Student: The target is molybdenum cofactor biosynthesis protein D from Synechococcales: MLRVLLFASLRERAGWEERTLPLPSESPTARQVWEGLHLGPLLGISIAVNQQLVDADQRLKAGDELAFLPPFTGG

The starting binder is a nanobody, numbered sequentially along its chain: EVQLVESGGGLVQPGRSLTLSCAASGFTVSDTLNGWYRQAPGKQRELVAAIDDSRTFYADSVKGRFTISRDNAKNSIYLQMNSLRPEDTALYYCAAKESSSGGKGYWGQGTQVTVSS

Structure prediction before any mutation:
């Protein structure tokens, strides 16, 4: 299970701020998890695993905390 | 009018510490996602730390050395930078993102940090 967190405007876009989700595969990337949320393109989104900023190709495991932060640009 | 004003940059020797401050006006920092970015010459701007309510996030290159915090009473965001290295040399920007749908992002003008002998 992954603990998925959304921040700032992403919370309103999704209608939630935190969910515990099953892993979509044995060793998914953060990009793959984001794509499954259907929240739009990943461009400009910052990603953290266990409070450490990572790139989209970061592999995830059970028990990870995955956070998505919106870009600071735009309205 | 919204403003973010950074201060605290300067020239320091390797191994020393600096505290960057970011004074916000025109909005309340506790209602936003806050971050510090840096941009070194010839490099892309990178997020080095972010803070929301009770959570903080750090780039691997600064984890354990930098601490982001905010003081809601002073409407300010801080970056404590310890054990500074030459590779930390950059222009440091404070940023804020409103939490609401259609929320705006704000940036400061930046404060220069130079770490060298």
């Amino acid at each position: 299970m992954l603990r998925v967190l959304l921040f700032a405007s992403l919370r309103e876009r999704a209608g939630w701020e935190e969910r515990t989700l099953p892993l979509p595969s044995e060793s998914p990337t953060a990009r793959q998890v984001w794509e499954g949320l259907h929240l739009g393109p990943l461009l400009g989104i910052s990603i953290a695993v266990n409070q450490q900023l990572v790139d989209a190709d970061q592999r995830l495991k059970a028990g990870d905390e995955l956070a998505f932060l919106p870009p600071f640009t735009g309205g | 009018e919204v403003q973010l004003v950074e201060s605290g940059g300067g020239l320091v020797q390797p191994g020393r510490s600096l505290t960057l401050s970011c004074a916000a006006s025109g909005f309340t920092v506790s209602d936003t996602l806050n971050g510090w970015y840096r941009q070194a010459p010839g490099k892309q701007r990178e997020l080095v730390a972010a803070i929301d309510d009770s959570r903080t996030f750090y780039a691997d290159s600064v984890k354990g050395r930098f601490t982001i915090s905010r003081d809601n009473a002073k409407n300010s965001i801080y970056l404590q930078m310890n054990s500074l290295r030459p590779e930390d040399t950059a222009l440091y920007y404070c940023a804020a993102k409103e939490s609401s749908s259609g929320g705006k992002g704000y940036w400061g003008q930046g404060t220069q940090v130079t770490v060298s002998s």

How does it sit?

Tutor: Everything here, structures and outcomes alike, is predicted and untested by experiment. In CDR2, binder Phe57 lies against target Phe7, Ala48, Gln51, Leu53, Ala67 and Leu69, while binder Tyr58 pairs backbones with target Gln51 and Leu53. Binder Leu33, Tyr37, Ala95, Lys97 and Trp107 surround Phe72 in the target's tail.

Student: Compare the mutant carrying Leu33Ile, Gly35Tyr, Ala59Val and Glu98Leu with the start, our reference. Which binds more tightly?

Tutor: The reference, by a wide predicted margin. Its CDR1 Leu33 touches target Ala8, Leu69, Pro70 and Phe72; the other edited positions only graze the target. The mutant cannot be placed reliably, so its contacts offer no explanation.

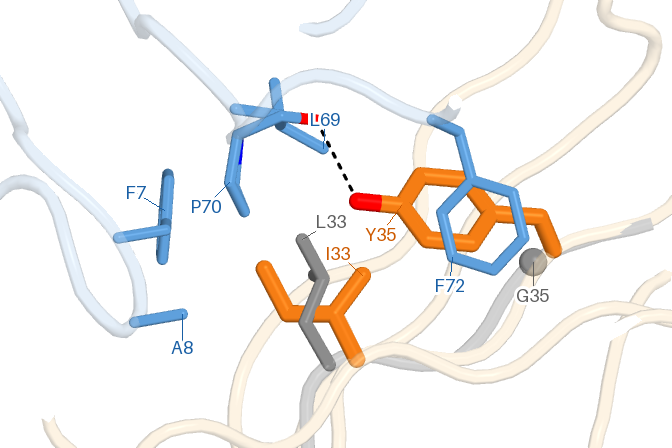
Leu33Ile and Gly35Tyr near target Leu69 and Phe72, with old side chains gray, new ones orange and target residues blue. Here and below, any dashes link polar atoms that lie close in one sampled model; a bond that most other predictions lack is treated as absent in the text.

Student: Is Arg55Tyr a better binder than the reference?

Tutor: Yes, it is predicted to be, and it becomes the reference. In CDR2, Arg55 forms a salt bridge with target Glu65 but sits near the positive target Arg3. Tyrosine keeps the packing against target Leu5 and Phe7 and hydrogen-bonds to Arg3, while binder Asp53 gains a salt bridge to target Arg11. Relief of charge repulsion probably helps.

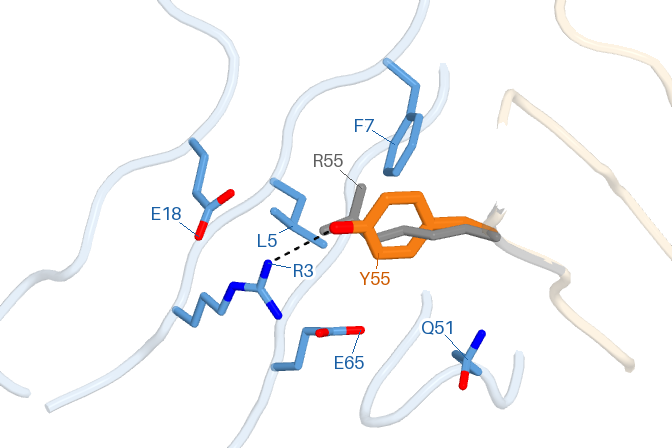
Arg55Tyr near target Arg3, Leu5, Phe7 and Glu65.

Student: Is Lys97Arg a weaker or stronger partner?

Tutor: Neither, by prediction, so lysine stays. This CDR3 residue touches target Phe72 either way. Arginine trades hydrogen bonds to the backbone of target Thr73 and Gly74 for ones to Ser9 and the Pro71 backbone, plus contact with Pro70, apparently an even exchange.

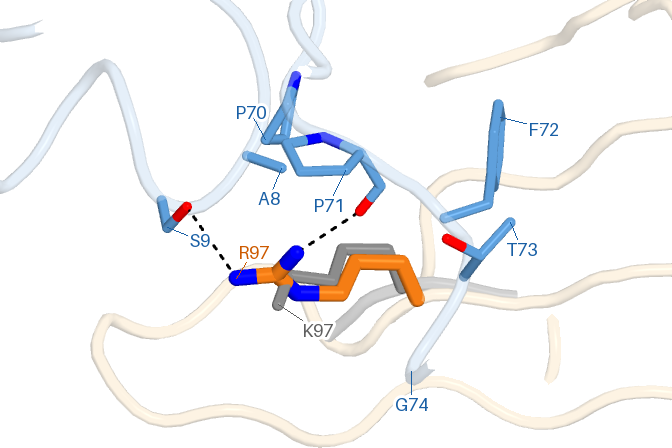
Lys97Arg near target Ser9, Pro71 and Phe72.

Student: After Asp31Gly, Glu98Pro, Ser99Leu and Ser100Thr, does binding go down?

Tutor: No, computed binding stays level, and the reference stands. Binder position 31 makes no lasting contact, and 98 and 100 only brush the target. Binder Leu99 keeps serine's contact with target Ala8 and its backbone bond to target Ser9, which needs no particular side chain. Binder Asp53 loses its salt bridge.

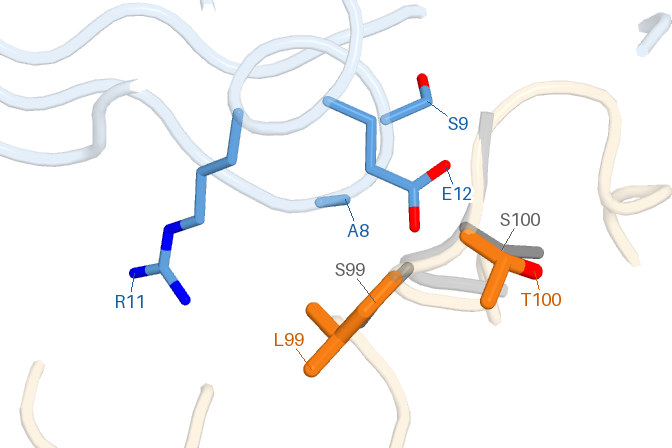
Ser99Leu and Ser100Thr near target Ala8, Ser9 and Glu12.

Student: If we make Lys97Gly, Glu98Asp, Ser101Gly and Gly105Glu, do we lose affinity?

Tutor: Yes, predicted affinity falls sharply, so none is kept. Binder Glu105 reaches target Phe72 and Thr73, but Gly97 gives up lysine's bonds to the tail, Gly101 stops packing against target Glu12, and binder Thr56 loses its bond to target Gln51. These losses may all contribute.

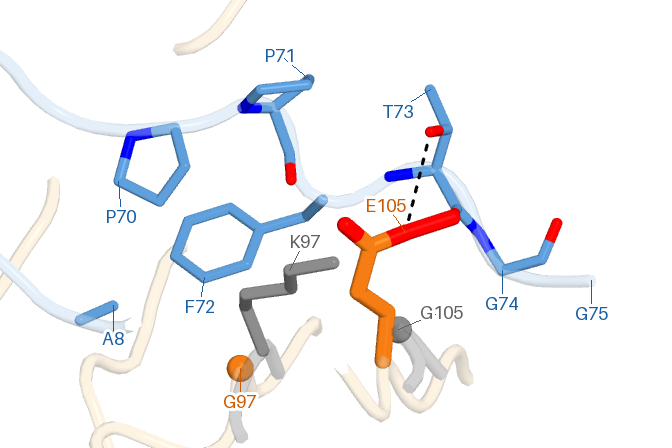
Lys97Gly and Gly105Glu near target Phe72, Thr73 and Gly74.

Student: Which binds more tightly, the reference or the mutant with Val29Ile, Lys97Arg, Ser99His and Gly105Ser?

Tutor: The mutant is predicted to, and all four edits carry forward. Where glycine hardly reaches the tail, CDR3 Ser105 rests against target Phe72 and Thr73, hydrogen-bonding to Thr73's backbone and side chain. Binder Trp107 also gains a bond to that backbone. Binder Ile29 makes no lasting contact, His99 keeps serine's contacts, and Arg97 repeats an exchange that is neutral alone. Ser105 is thus a plausible contributor, though it is not isolated.

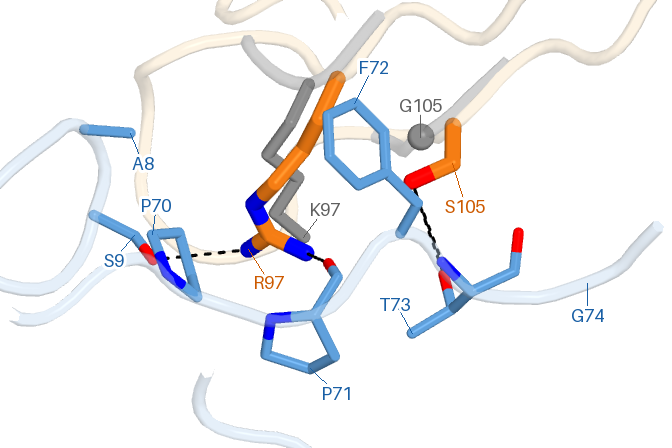
Lys97Arg and Gly105Ser near target Ser9, Phe72 and Thr73.

Student: Does Ala59Gly make a better binder than this reference?

Tutor: No, they are on par in the predictions, so alanine stays. Either CDR2 residue only skims target Leu53, and a new bond from binder Thr56 to target Gln51 brings no evident benefit.

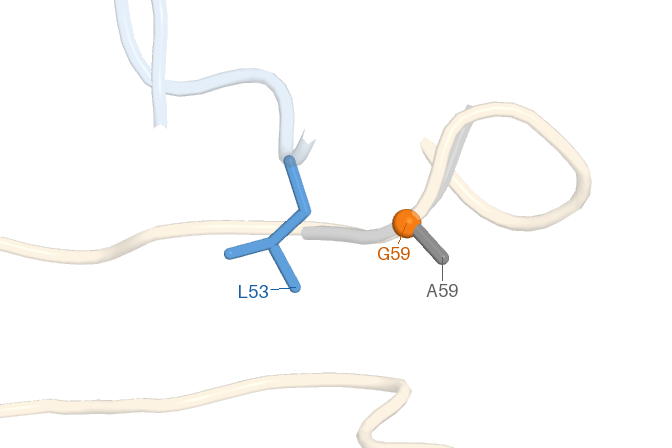
Ala59Gly beside target Leu53.

Student: Do Leu33Trp, Asp52Phe, Tyr55Leu and Ala96Leu give a weaker or stronger partner?

Tutor: A far weaker one is expected, so they are dropped. In the reference, binder Leu33 meets target Leu69, Pro70 and Phe72, binder Asp52 and Tyr55 meet target Phe7, and Ala96 is marginal. Bulkier residues might crowd this surface, but the mutant has no dependable placement to show it.

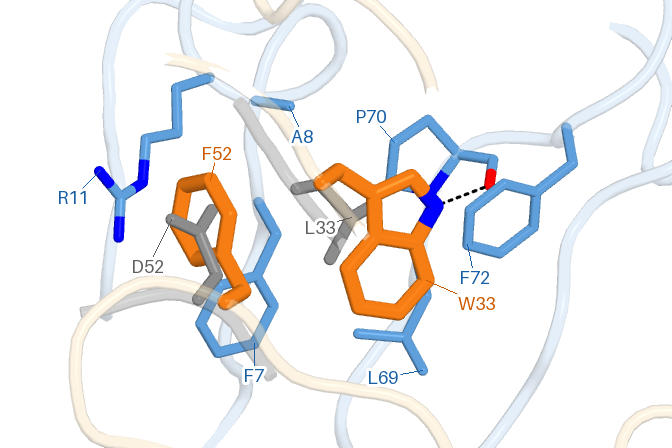
Leu33Trp and Asp52Phe near target Phe7, Leu69 and Phe72.

Student: Does binding drop after Ser100Asp?

Tutor: No, modelled binding holds level, and the reference is unchanged. This CDR3 serine grazes target Ser9 and Glu12. Aspartate puts a like charge near Glu12, perhaps tolerated because the position is peripheral.

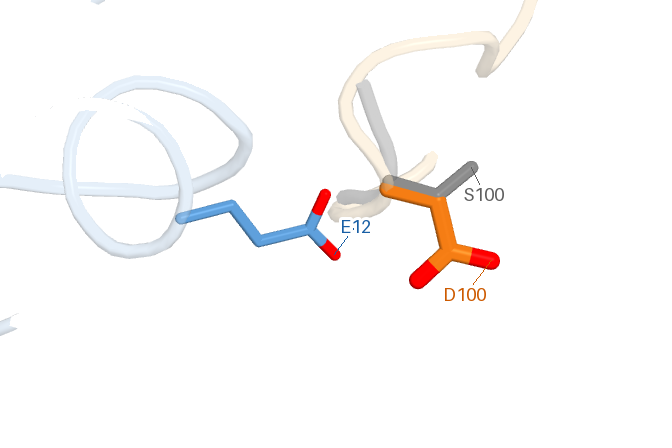
Ser100Asp beside target Glu12.

Student: Would Ser100Gln with Ser105Leu cost us affinity?

Tutor: Yes, the predicted loss is large, so both serines stay. Binder Gln100 remains peripheral. Leu105 still touches target Phe72 and Thr73 but lacks a hydroxyl, and serine's bonds to Thr73 vanish. So do binder Trp107's bond to Thr73 and binder Arg97's to target Ser9. That polar network probably matters.

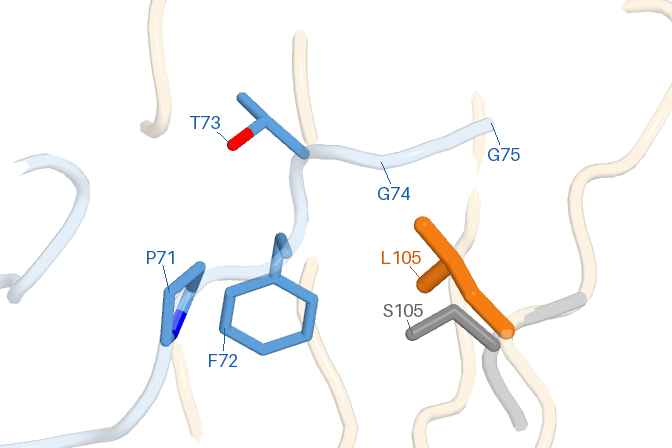
Ser105Leu near target Phe72, Thr73 and Gly74.

Student: Set the mutant with Gly35Tyr, Ala59Arg, Ala95Lys and Arg97Thr against the reference. Which holds tighter?

Tutor: The reference is predicted to, by far, and it stays. Binder Thr97 loses all of arginine's steady contacts, Lys95 only brushes target Phe72 where alanine packs against it, and Tyr35 and Arg59 hardly engage. Binder Leu33 also leaves Phe72, suggesting a disrupted pocket around that ring.

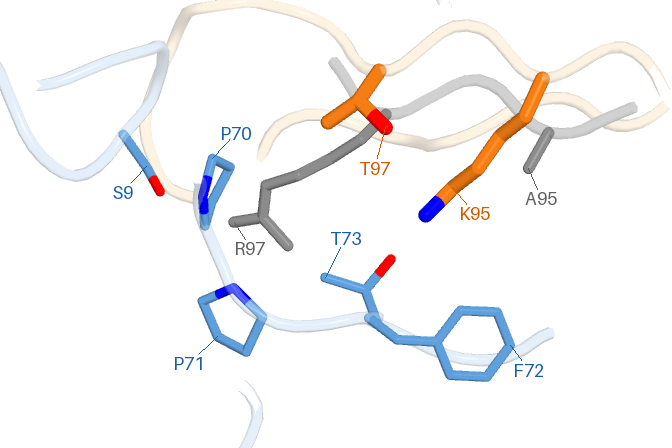
Arg97Thr and Ala95Lys near target Ser9, Pro70 and Phe72.

Student: Is the mutant with Ala50Met and Tyr58His a better binder?

Tutor: Yes, according to the prediction, and it becomes the reference. In CDR2, Ala50 scarcely reaches target Leu69, whereas the longer, flexible methionine contacts target Ser46, Leu69 and Phe72. His58 preserves the backbone pairing with target Gln51 and Leu53, while binder Ser101 loses a bond to target Glu12. Added nonpolar packing may explain the gain, but the two edits are not separated.

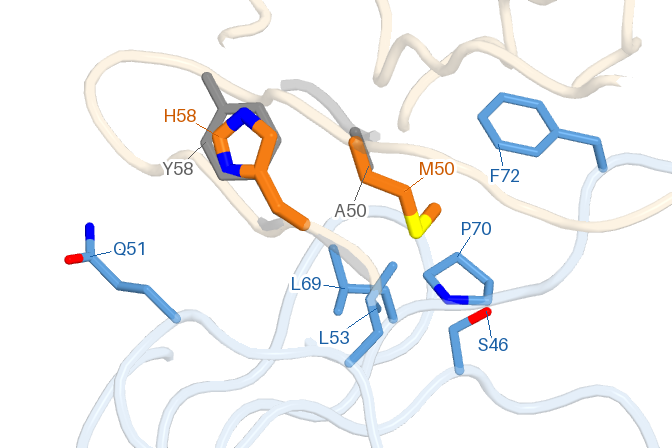
Tyr58His and Ala50Met near target Ser46, Leu53, Leu69 and Phe72.

Student: Is Gly35Met a weaker or stronger partner?

Tutor: Much weaker, as modelled, so glycine stays. Methionine at this CDR1 position packs against target Phe72, which glycine only grazes, but binder Leu33 and Met50 both lose that ring, and binder Arg45 loses its bond to target Gly75. The new side chain seems to displace useful neighbours.

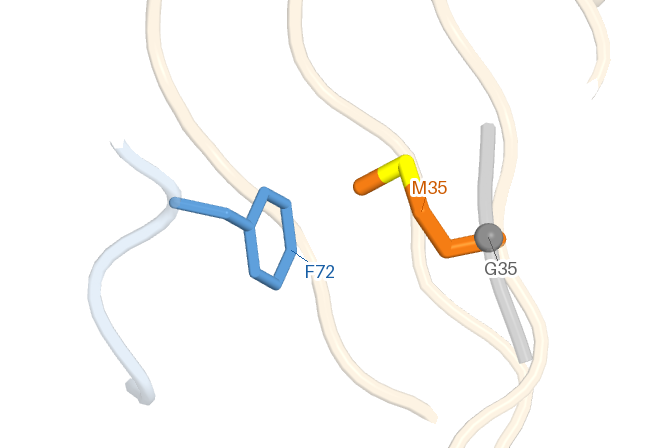
Gly35Met beside target Phe72.

Student: After Ala96Ser, does binding decline?

Tutor: No, it is computed to stay level, and we keep alanine. Both CDR3 residues have only glancing contact with target Phe72, so the hydroxyl probably has little to act on.

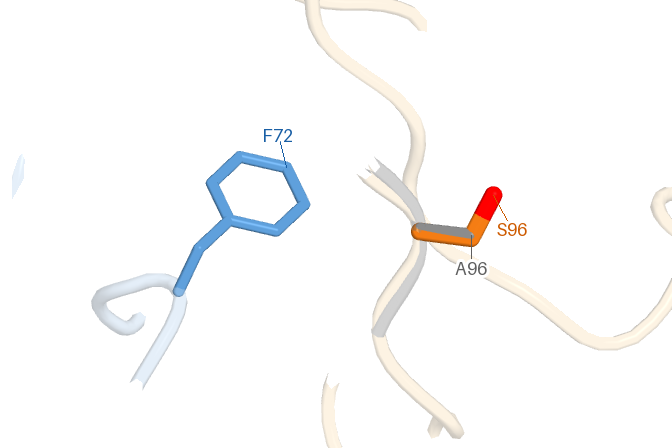
Ala96Ser beside target Phe72.

Student: If we make Leu33Val, Tyr55Met, Ala95Leu and Arg97Met, do we lose affinity?

Tutor: Yes, expected affinity falls steeply, and the reference holds. Binder Val33 no longer reaches target Leu69 or Pro70, and Met97 keeps arginine's packing without its hydrogen bonds. Met55 and Leu95 retain the old contacts, but binder Trp107 loses target Phe72. No single edit can be blamed.

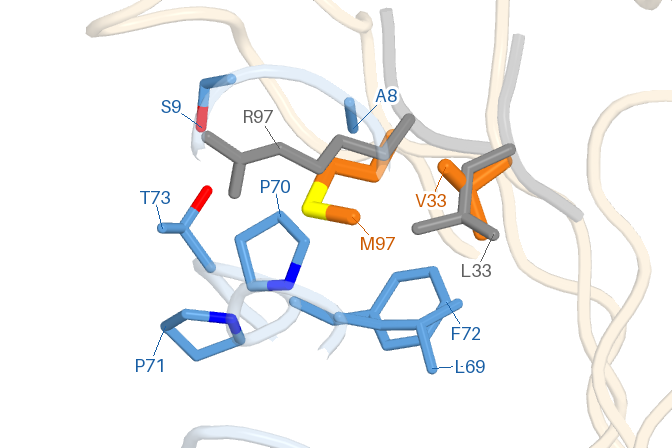
Arg97Met and Leu33Val near target Ser9, Leu69, Pro70 and Phe72.

Student: Between the reference and the mutant with Phe57Arg and His99Asn, which binds more tightly?

Tutor: The reference, by a large predicted margin, so neither edit is kept. The mutant has no trustworthy placement. Binder position 99, against target Ala8 and Ser9, accepts serine, leucine and histidine, so suspicion falls on replacing Phe57's ring with a charge on a largely nonpolar patch. That remains an inference.

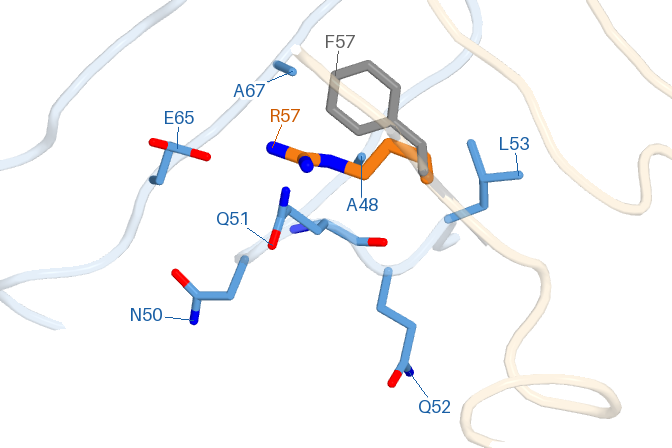
Phe57Arg laid onto the earlier design's pose, near target Ala48, Gln51, Leu53 and Ala67.

Student: Which design is best overall?

Tutor: The one carrying Val29Ile, Ala50Met, Arg55Tyr, Tyr58His, Lys97Arg, Ser99His and Gly105Ser, which has a confidently modelled interface and is predicted to bind far better than the start: EVQLVESGGGLVQPGRSLTLSCAASGFTISDTLNGWYRQAPGKQRELVAMIDDSYTFHADSVKGRFTISRDNAKNSIYLQMNSLRPEDTALYYCAAREHSSGGKSYWGQGTQVTVSS

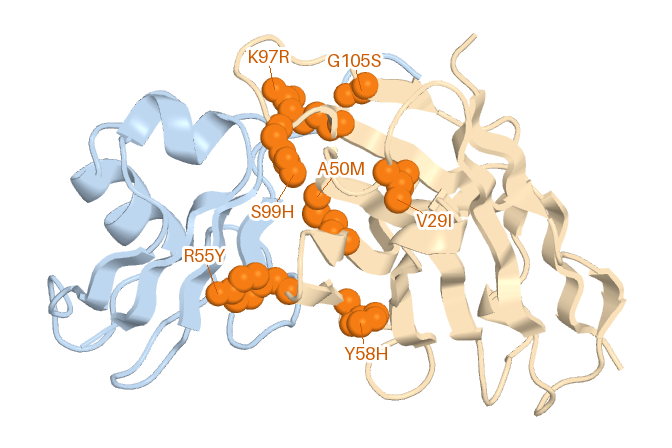
The final complex, with the target pale blue, the binder pale orange and side chains that differ from the start as orange spheres.

Student: What does this target want from a binder?

Tutor: The predictions favor a snug enclosure for target Phe72, made of binder Leu33, Tyr37, Met50, a small Ala95 and Trp107, with Gly35 leaving room. Beside it, they favor hydrogen bonds to the tail, from lysine or arginine at binder position 97 and serine at 105. In CDR2, they favor aromatic Phe57 and uncharged Tyr55 over target Phe7, and backbone pairing at 58.

Binder positions 59, 96, 99 and 100 tolerate some variation with little reward. The predictions argue against bulk at binder position 35 and positive charge near target Arg3. Less certainly, since these edits come in combinations, they also argue against enlarging Ala95, replacing Leu33 or Phe57, or removing the hydrogen bonds at 97 and 105.